Student: The target is a bacterial PadR family transcriptional regulator: MEYVLLGLLALRVMSIYEIKKALERGITLFYSASFGSINAAIDRMLAKGWIEGEEKVEHGRNKKVFHLTAAGREAFGEWLVSEIEEEKVKDPALTRLYFLGLAPAEERIRTLEAHLQRLRQLLSRLDSLHQQTASLQIAPELQPIAKFQMLTLQYGREFYAFNIRWYENLLAALKQEQPSA

The starting minibinder is: MTKEELLEEKRRLQVYSLGLYITAFLKHLAKAAEKGTEEAWKEAMKILDEIQEDYEKEAKEIEEEIAKH

Modelled complex:
């Protein structure tokens, strides 16, 4: 968690509220984080000297924001290029597939067709996002950052495209085995 | 803040917002696909719309500050 927060702060100076909002809306794809665990992470980062708080005045109100220190930038940089940790993959569809031979043949096809349609909807929406982002003009000095962010989108698109092809081929094979469709 | 600093802030805001939108898209659309209901898809799109709206509001505020210089 701490390193993801350092990465966010490398992009922008942010308040704890803005950090929590970013994690809640999107960045928790990488974490199942609670607000309590976010506060604990901030406290540890402060204690390590990786971040500093700064008071700002906006609209007559005080707002505490955080920024990286030199030590925080170094810690993030070292982590970023370190060995990538192995992650266990959970795939509910594979769990269902493992047991699906226990269901009647017609139910197997119906279940897999429903899953395939959900995958197609997801890929179609990711393709739309890709088209929307293709025309964005990004400042040259920030283009490497945007490029690697967009590579995560490309990974998602290729992941779902592969799964769609896998289940299309499976369904074609299963339908050929049935006496009557 | 100088005009140059405001322009840099606007450029960084764009890249930050793009990254947030991509991660939110991957997270919430994947969750909506698991549920498979139209309500789940609409909920995911609402979060994405809110991110876009926040970006547009912040970008407009920076543009207004730039116009004062």
């Amino acid at each position: 968690m701490e390193y993801v927060l350092l990465g966010l702060l490398a992009l922008r100076v942010m308040s704890i509220y803005e950090i929590k909002k970013a994690l809640e809306r999107g960045i928790t794809l990488f974490y199942s984080a609670s607000f309590g665990s976010i506060n604990a992470a901030i406290d540890r980062m402060l204690a390590k000297g990786w971040i500093e708080g700064e008071e700002k005045v906006e609209h007559g109100r005080n707002k505490k924001v955080f920024h990286l220190t030199a030590a925080g930038r170094e810690a993030f940089g070292e982590w970023l290029v370190s060995e990538i940790e192995e992650e266990k993959v959970k795939d509910p569809a594979l769990t269902r597939l493992y047991f699906l031979g226990l269901a009647p043949a017609e139910e197997r096809i119906r279940t897999l067709e429903a899953h395939l349609q959900r995958l197609r909807q997801l890929l179609s929406r990711l393709d739309s996002l890709h088209q929307q982002t293709a025309s964005l003009q990004i400042a040259p000095e920030l283009q490497p950052i945007a490029k690697f962010q967009m590579l995560t989108l490309q990974y998602g698109r290729e992941f779902y495209a592969f799964n769609i092809r896998w289940y299309e081929n499976l369904l074609a094979a299963l339908k050929q085995e049935q006496p009557s469709a | 803040m100088t005009k140059e600093e405001l322009l840099e802030e606007k450029r960084r805001l764009q890249v930050y917002s793009l990254g947030l939108y991509i991660t939110a898209f991957l997270k919430h659309l994947a969750k909506a696909a698991e549920k498979g209901t139209e309500e789940a898809w609409k909920e995911a799109m609402k979060i994405l719309d809110e991110i876009q709206e926040d970006y547009e509001k912040e970008a407009k505020e920076i543009e207004e500050e730039i116009a004062k210089h």

Tutor: Every structure and binding outcome here is a computed prediction, with nothing measured.

Student: How would you classify T23L/W41Y: affinity-enhancing, affinity-reducing or neutral?

Tutor: Neutral, by prediction. Leu23 rests on the target's Gly26, Ile27 and Phe30, just as threonine does. Binder Trp41 lies against target Gln121, Leu122 and Arg125, whereas the smaller tyrosine only skims that area. The starting design remains the incumbent, the best so far.

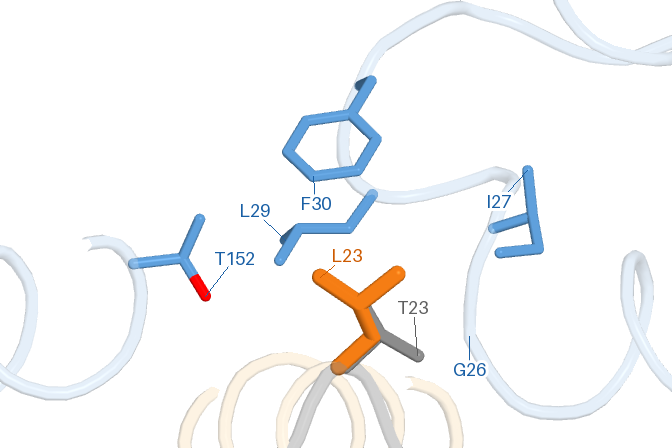
T23L beside target Gly26, Ile27 and Phe30, with the old side chain gray, the new one orange and target residues blue. Here and below, any dashes link polar atoms that lie close in one sampled model; the discussion ignores those that don't recur across predictions.

Student: Is F25W/L26F good or bad for binding?

Tutor: Neither, as modelled. Phe26 keeps leucine's contacts and also reaches target Leu153 and Gly156, while Trp25 trades target Leu126 for Ser128. Binder Lys27 and Ile47 each lose a contact, which may offset the gains. Neither substitution is kept.

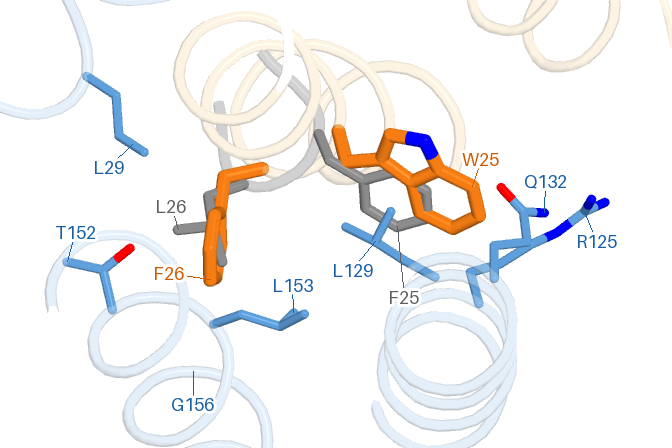
F25W/L26F with target Arg125, Leu129, Leu153 and Gly156.

Student: True or false: compared with the incumbent, G36Y changes binding very little.

Tutor: True, in the prediction. Gly36, in the binder's loop, hardly reaches target Arg118. Tyrosine leans against it, but this extra contact apparently adds little, and the incumbent stays.

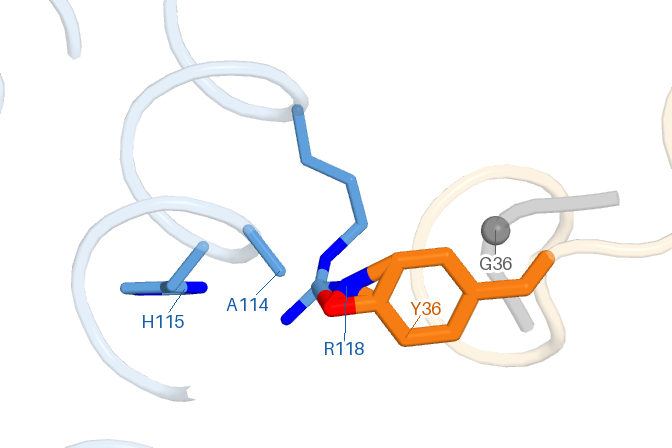
G36Y near target Ala114, His115 and Arg118.

Student: Does L13H/M45F enhance affinity, reduce it or leave it alone?

Tutor: It reduces predicted affinity and is set aside. His13, like leucine, only grazes target Arg12, while Phe45 meets target Arg125 more fully than methionine does. Elsewhere, binder Leu18 gains a contact, but Val15, Lys27 and Ile47 each lose one. Either substitution could be responsible.

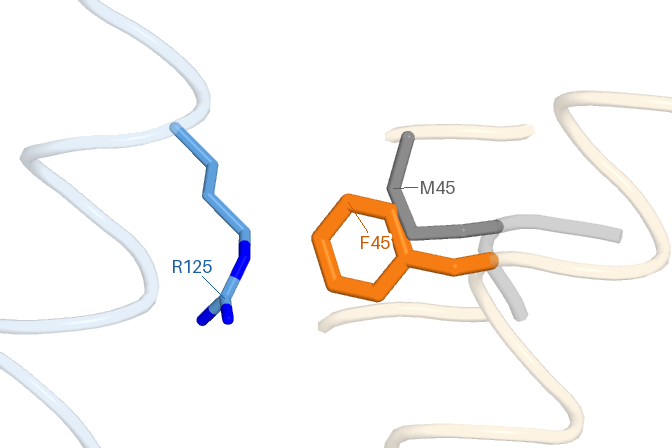
M45F beside target Arg125.

Student: Is L13Q good or bad for binding?

Tutor: Bad, by prediction, so leucine stays. Leu13, on the binder's first helix, only brushes target Arg12, and the glutamine design cannot be placed reliably on the target. So faint an original contact does not explain the loss.

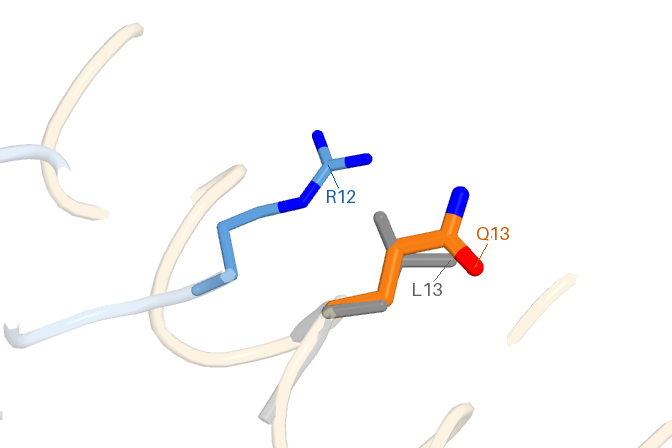
L13Q beside target Arg12.

Student: True or false: A33M makes little difference to binding.

Tutor: True, as computed. Binder Ala33 touches target Leu122 and makes a backbone hydrogen bond to Arg118. Methionine keeps the first and reaches target Leu119 and Tyr160, but the bond disappears. That looks like an even trade, and alanine remains.

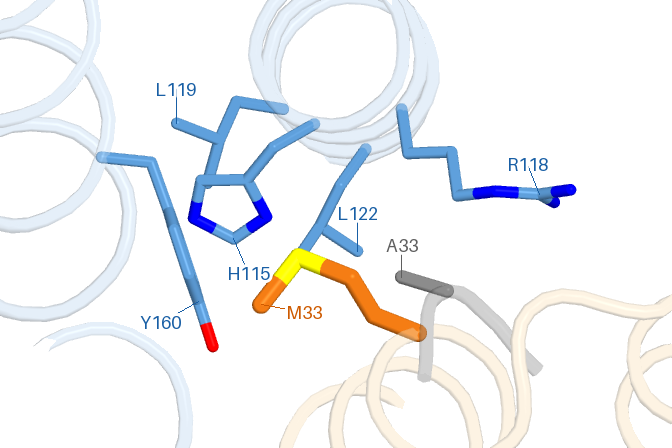
A33M among target Arg118, Leu119, Leu122 and Tyr160.

Student: Which class fits G19M/I22M: enhancing, reducing or neutral?

Tutor: Strongly affinity-reducing, in the prediction. In the incumbent, Gly19's backbone hydrogen-bonds to target Gln149, and Ile22 nestles against target Gln149, Met150 and Leu153. The new design has no dependable bound arrangement and is dropped. Glycine may allow a close approach that methionine blocks, though the pair leaves the cause uncertain.

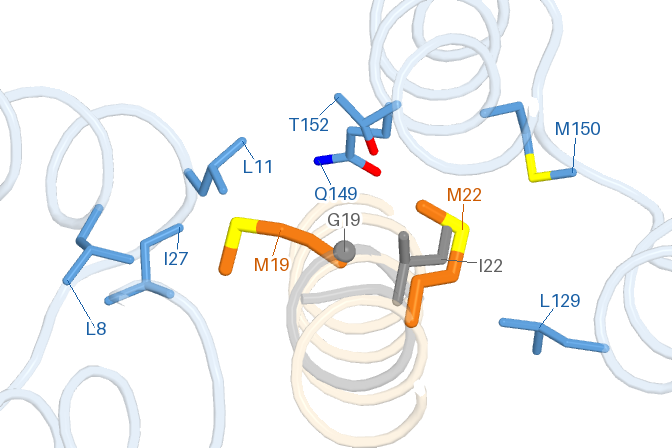
G19M/I22M with target Leu11, Ile27, Gln149 and Met150.

Student: Good or bad for binding: Y16R?

Tutor: Bad, as modelled, so tyrosine stays. Binder Tyr16 lies across target Leu11, Arg12 and Met14, whereas the arginine design's position is uncertain. Plausibly, this patch suits an aromatic ring better than another positive charge.

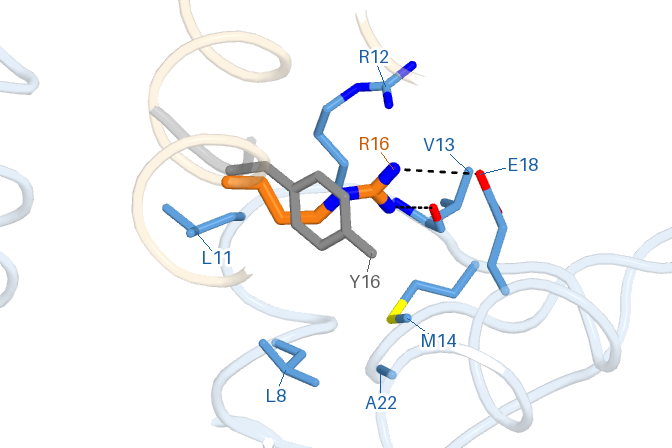
Y16R near target Leu11, Arg12 and Met14.

Student: True or false: A24N leaves binding much as it is.

Tutor: True, by prediction. Binder Ala24 makes only glancing contact with target Arg25 and Gly26, and asparagine adds an equally faint touch on Ile27. Its amide finds no hydrogen bond to the target, and the incumbent holds.

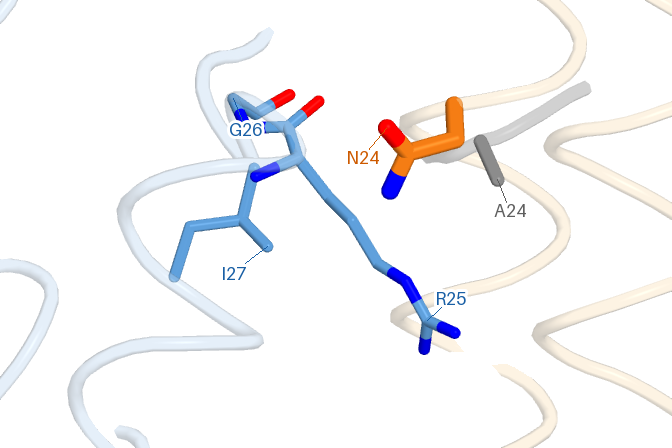
A24N beside target Arg25, Gly26 and Ile27.

Student: Is L20K affinity-enhancing, affinity-reducing or neutral?

Tutor: It is expected to reduce affinity. Binder Leu20 covers the nonpolar Ala22 and Ile27 of the target, while lysine yields no convincing complex. Burying a charge there is probably costly. Leucine is retained.

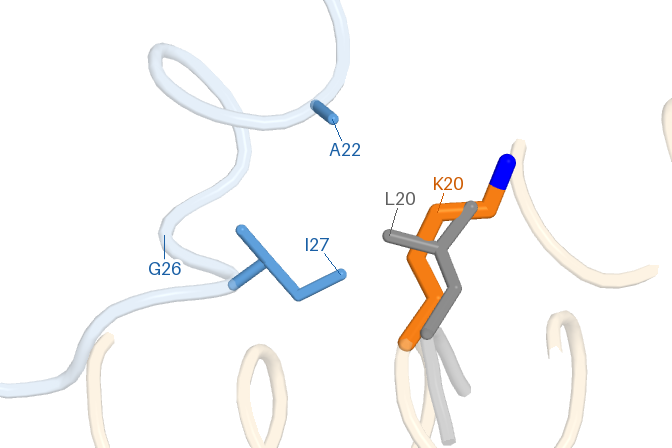
L20K with target Ala22, Gly26 and Ile27.

Student: Would R12P/I47M be good or bad for binding?

Tutor: Bad, as computed, and neither is kept. Binder Arg12 rests on target Leu142, and binder Ile47 on target Arg25, but their replacements' contacts cannot be assigned with confidence. Proline lacks the backbone hydrogen that a helix uses for bonding, so it may distort the first helix, although I47M could contribute too.

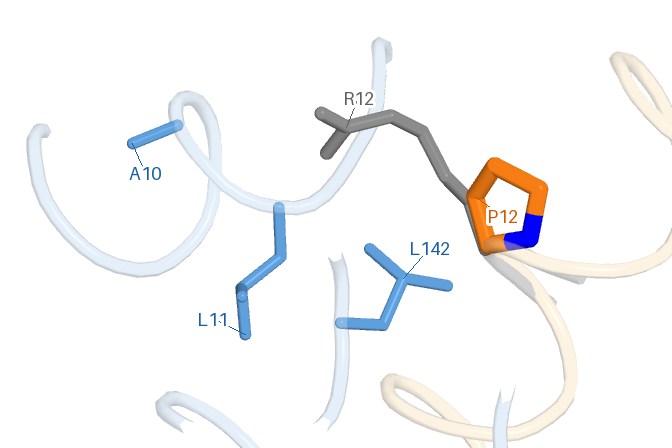
R12P near target Ala10, Leu11 and Leu142.

Student: True or false: against the incumbent, L29F changes binding very little.

Tutor: False; predicted binding improves, and this design becomes the incumbent. Binder Leu29 touches target Leu122 and Arg125, whereas Phe29 keeps only Arg125. Farther away, binder Leu13 settles against target Arg12. An aromatic ring can pair favorably with arginine's flat, charged group, which may explain the gain, though the contacts alone do not establish it.

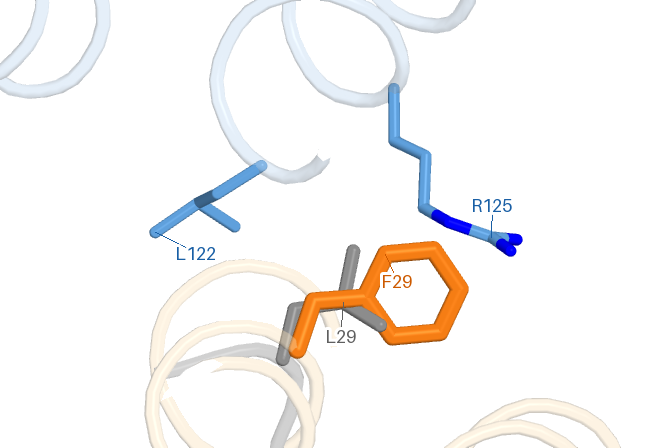
L29F beside target Leu122 and Arg125.

Student: How would you classify the effect of A33D/E50K on affinity?

Tutor: Reducing, in the prediction, so the L29F design stands. Binder Ala33 now touches target Arg118 and Leu122, and aspartate keeps only Arg118. Lys50 still lies against target Arg25 but forfeits glutamate's salt bridge to it. Losing the nonpolar contact, the charge pair or both could account for the drop.

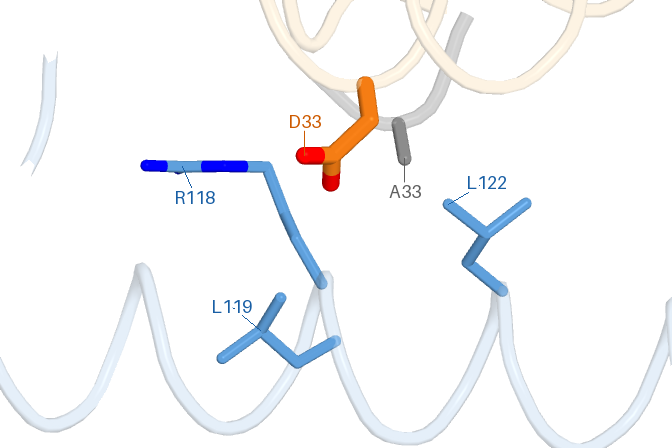
A33D with target Arg118, Leu119 and Leu122.

Student: Is F25G/M45E good or bad for binding?

Tutor: Good, as modelled, and both join L29F in the incumbent. Where Met45 scarcely reaches target Arg125, Glu45 forms a salt bridge. Gly25 gives up most of phenylalanine's contact with target Arg125, Leu126 and Leu129. However, binder Tyr21 gains a hydrogen bond to target Gln132 and a contact with Thr133, and binder Leu18 reaches target Ala146. The charge pair may help, and removing the ring may let the helix settle differently, but neither substitution is tried alone.

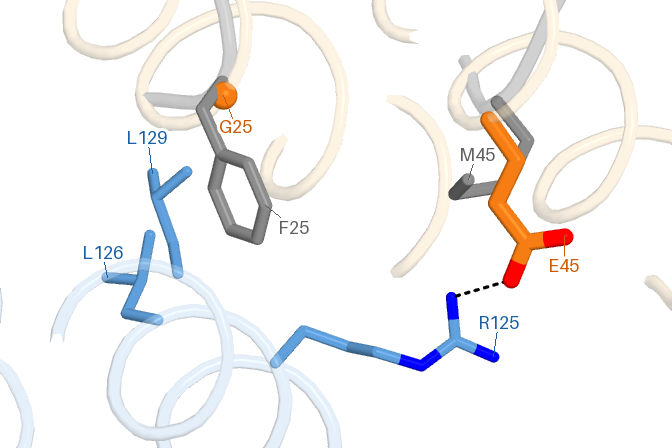
F25G/M45E with target Arg125, Leu126 and Leu129.

Student: True or false: E58K has little effect on binding.

Tutor: True, by prediction. Binder Glu58 forms a salt bridge with target Arg12 but sits near the like-charged Glu18. Lysine reverses this, pairing with target Glu18 while approaching the positive Arg12 and Lys63. Attraction and repulsion seem to balance similarly either way, and glutamate stays.

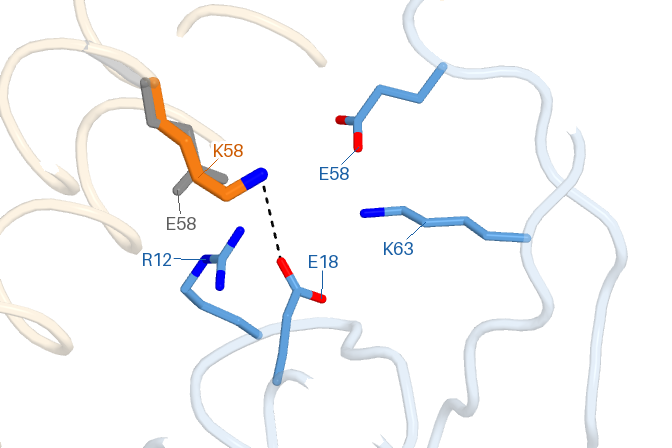
E58K among target Arg12, Glu18 and Lys63.

Student: Enhancing, reducing or neutral: where does V15M/I22L fall?

Tutor: It reduces computed affinity and is not kept. Met15 exchanges valine's contact with target Ile138 for Ala146, while Leu22 adds target Leu129 and Thr133 to isoleucine's partners. Binder Arg11 shifts from target Ala139 to Leu142, which binder Arg12 no longer touches. The original branched side chains may seat the helix better, but their separate contributions are unknown.

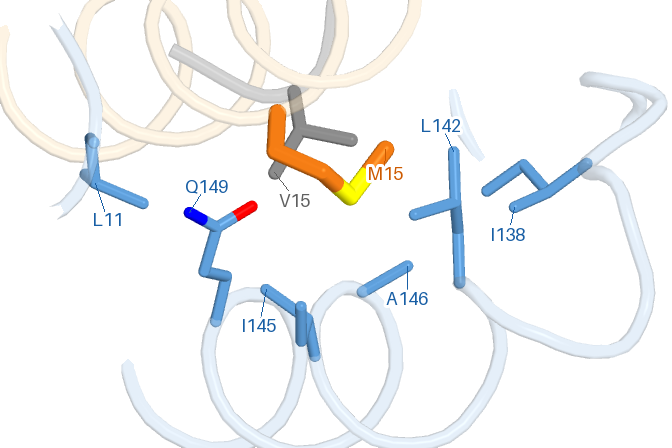
V15M with target Ile138, Leu142, Ile145 and Ala146.

Student: Which design is best overall?

Tutor: The one carrying F25G/L29F/M45E, which has a confidently modelled interface and is predicted to bind far better than the start: MTKEELLEEKRRLQVYSLGLYITAGLKHFAKAAEKGTEEAWKEAEKILDEIQEDYEKEAKEIEEEIAKH

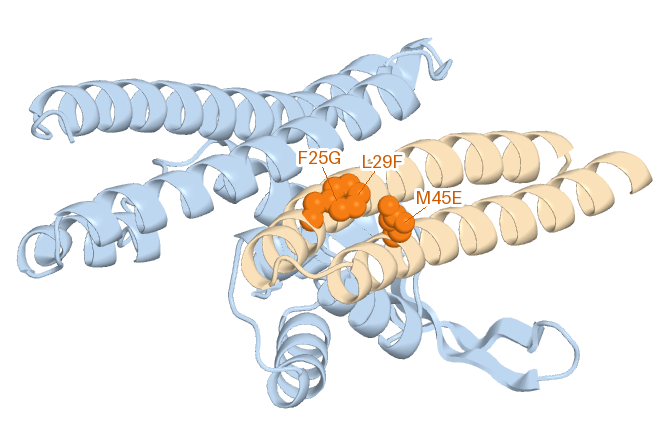
The final complex, with the target pale blue, the binder pale orange and the F25G/L29F/M45E substitutions as orange spheres.

Student: What does this target want from a binder?

Tutor: The predictions favor a largely nonpolar face on the binder's first helix: aliphatic side chains at 15, 18, 20, 22 and 26, aromatic rings at 16, 21 and 29, and probably a tiny residue at 19, against target Gln149. Binder Gln14, Lys27 and His28 add hydrogen bonds to the target's backbone.

On the second helix, they favor acidic side chains facing the target's positive ones: binder Glu50 and Asp54 at target Arg25, and binder Glu45 at target Arg125, a change that comes together with Gly25.

They disfavor positive charge at binder positions 16 and 20, and glutamine at 13. With less certainty, since these come in pairs, they also argue against proline at 12, methionine at 15 or 19, replacing Ile22 and reversing the charge at 50. Extra contact from a larger side chain, as at 33 or 36, does not by itself improve predicted binding.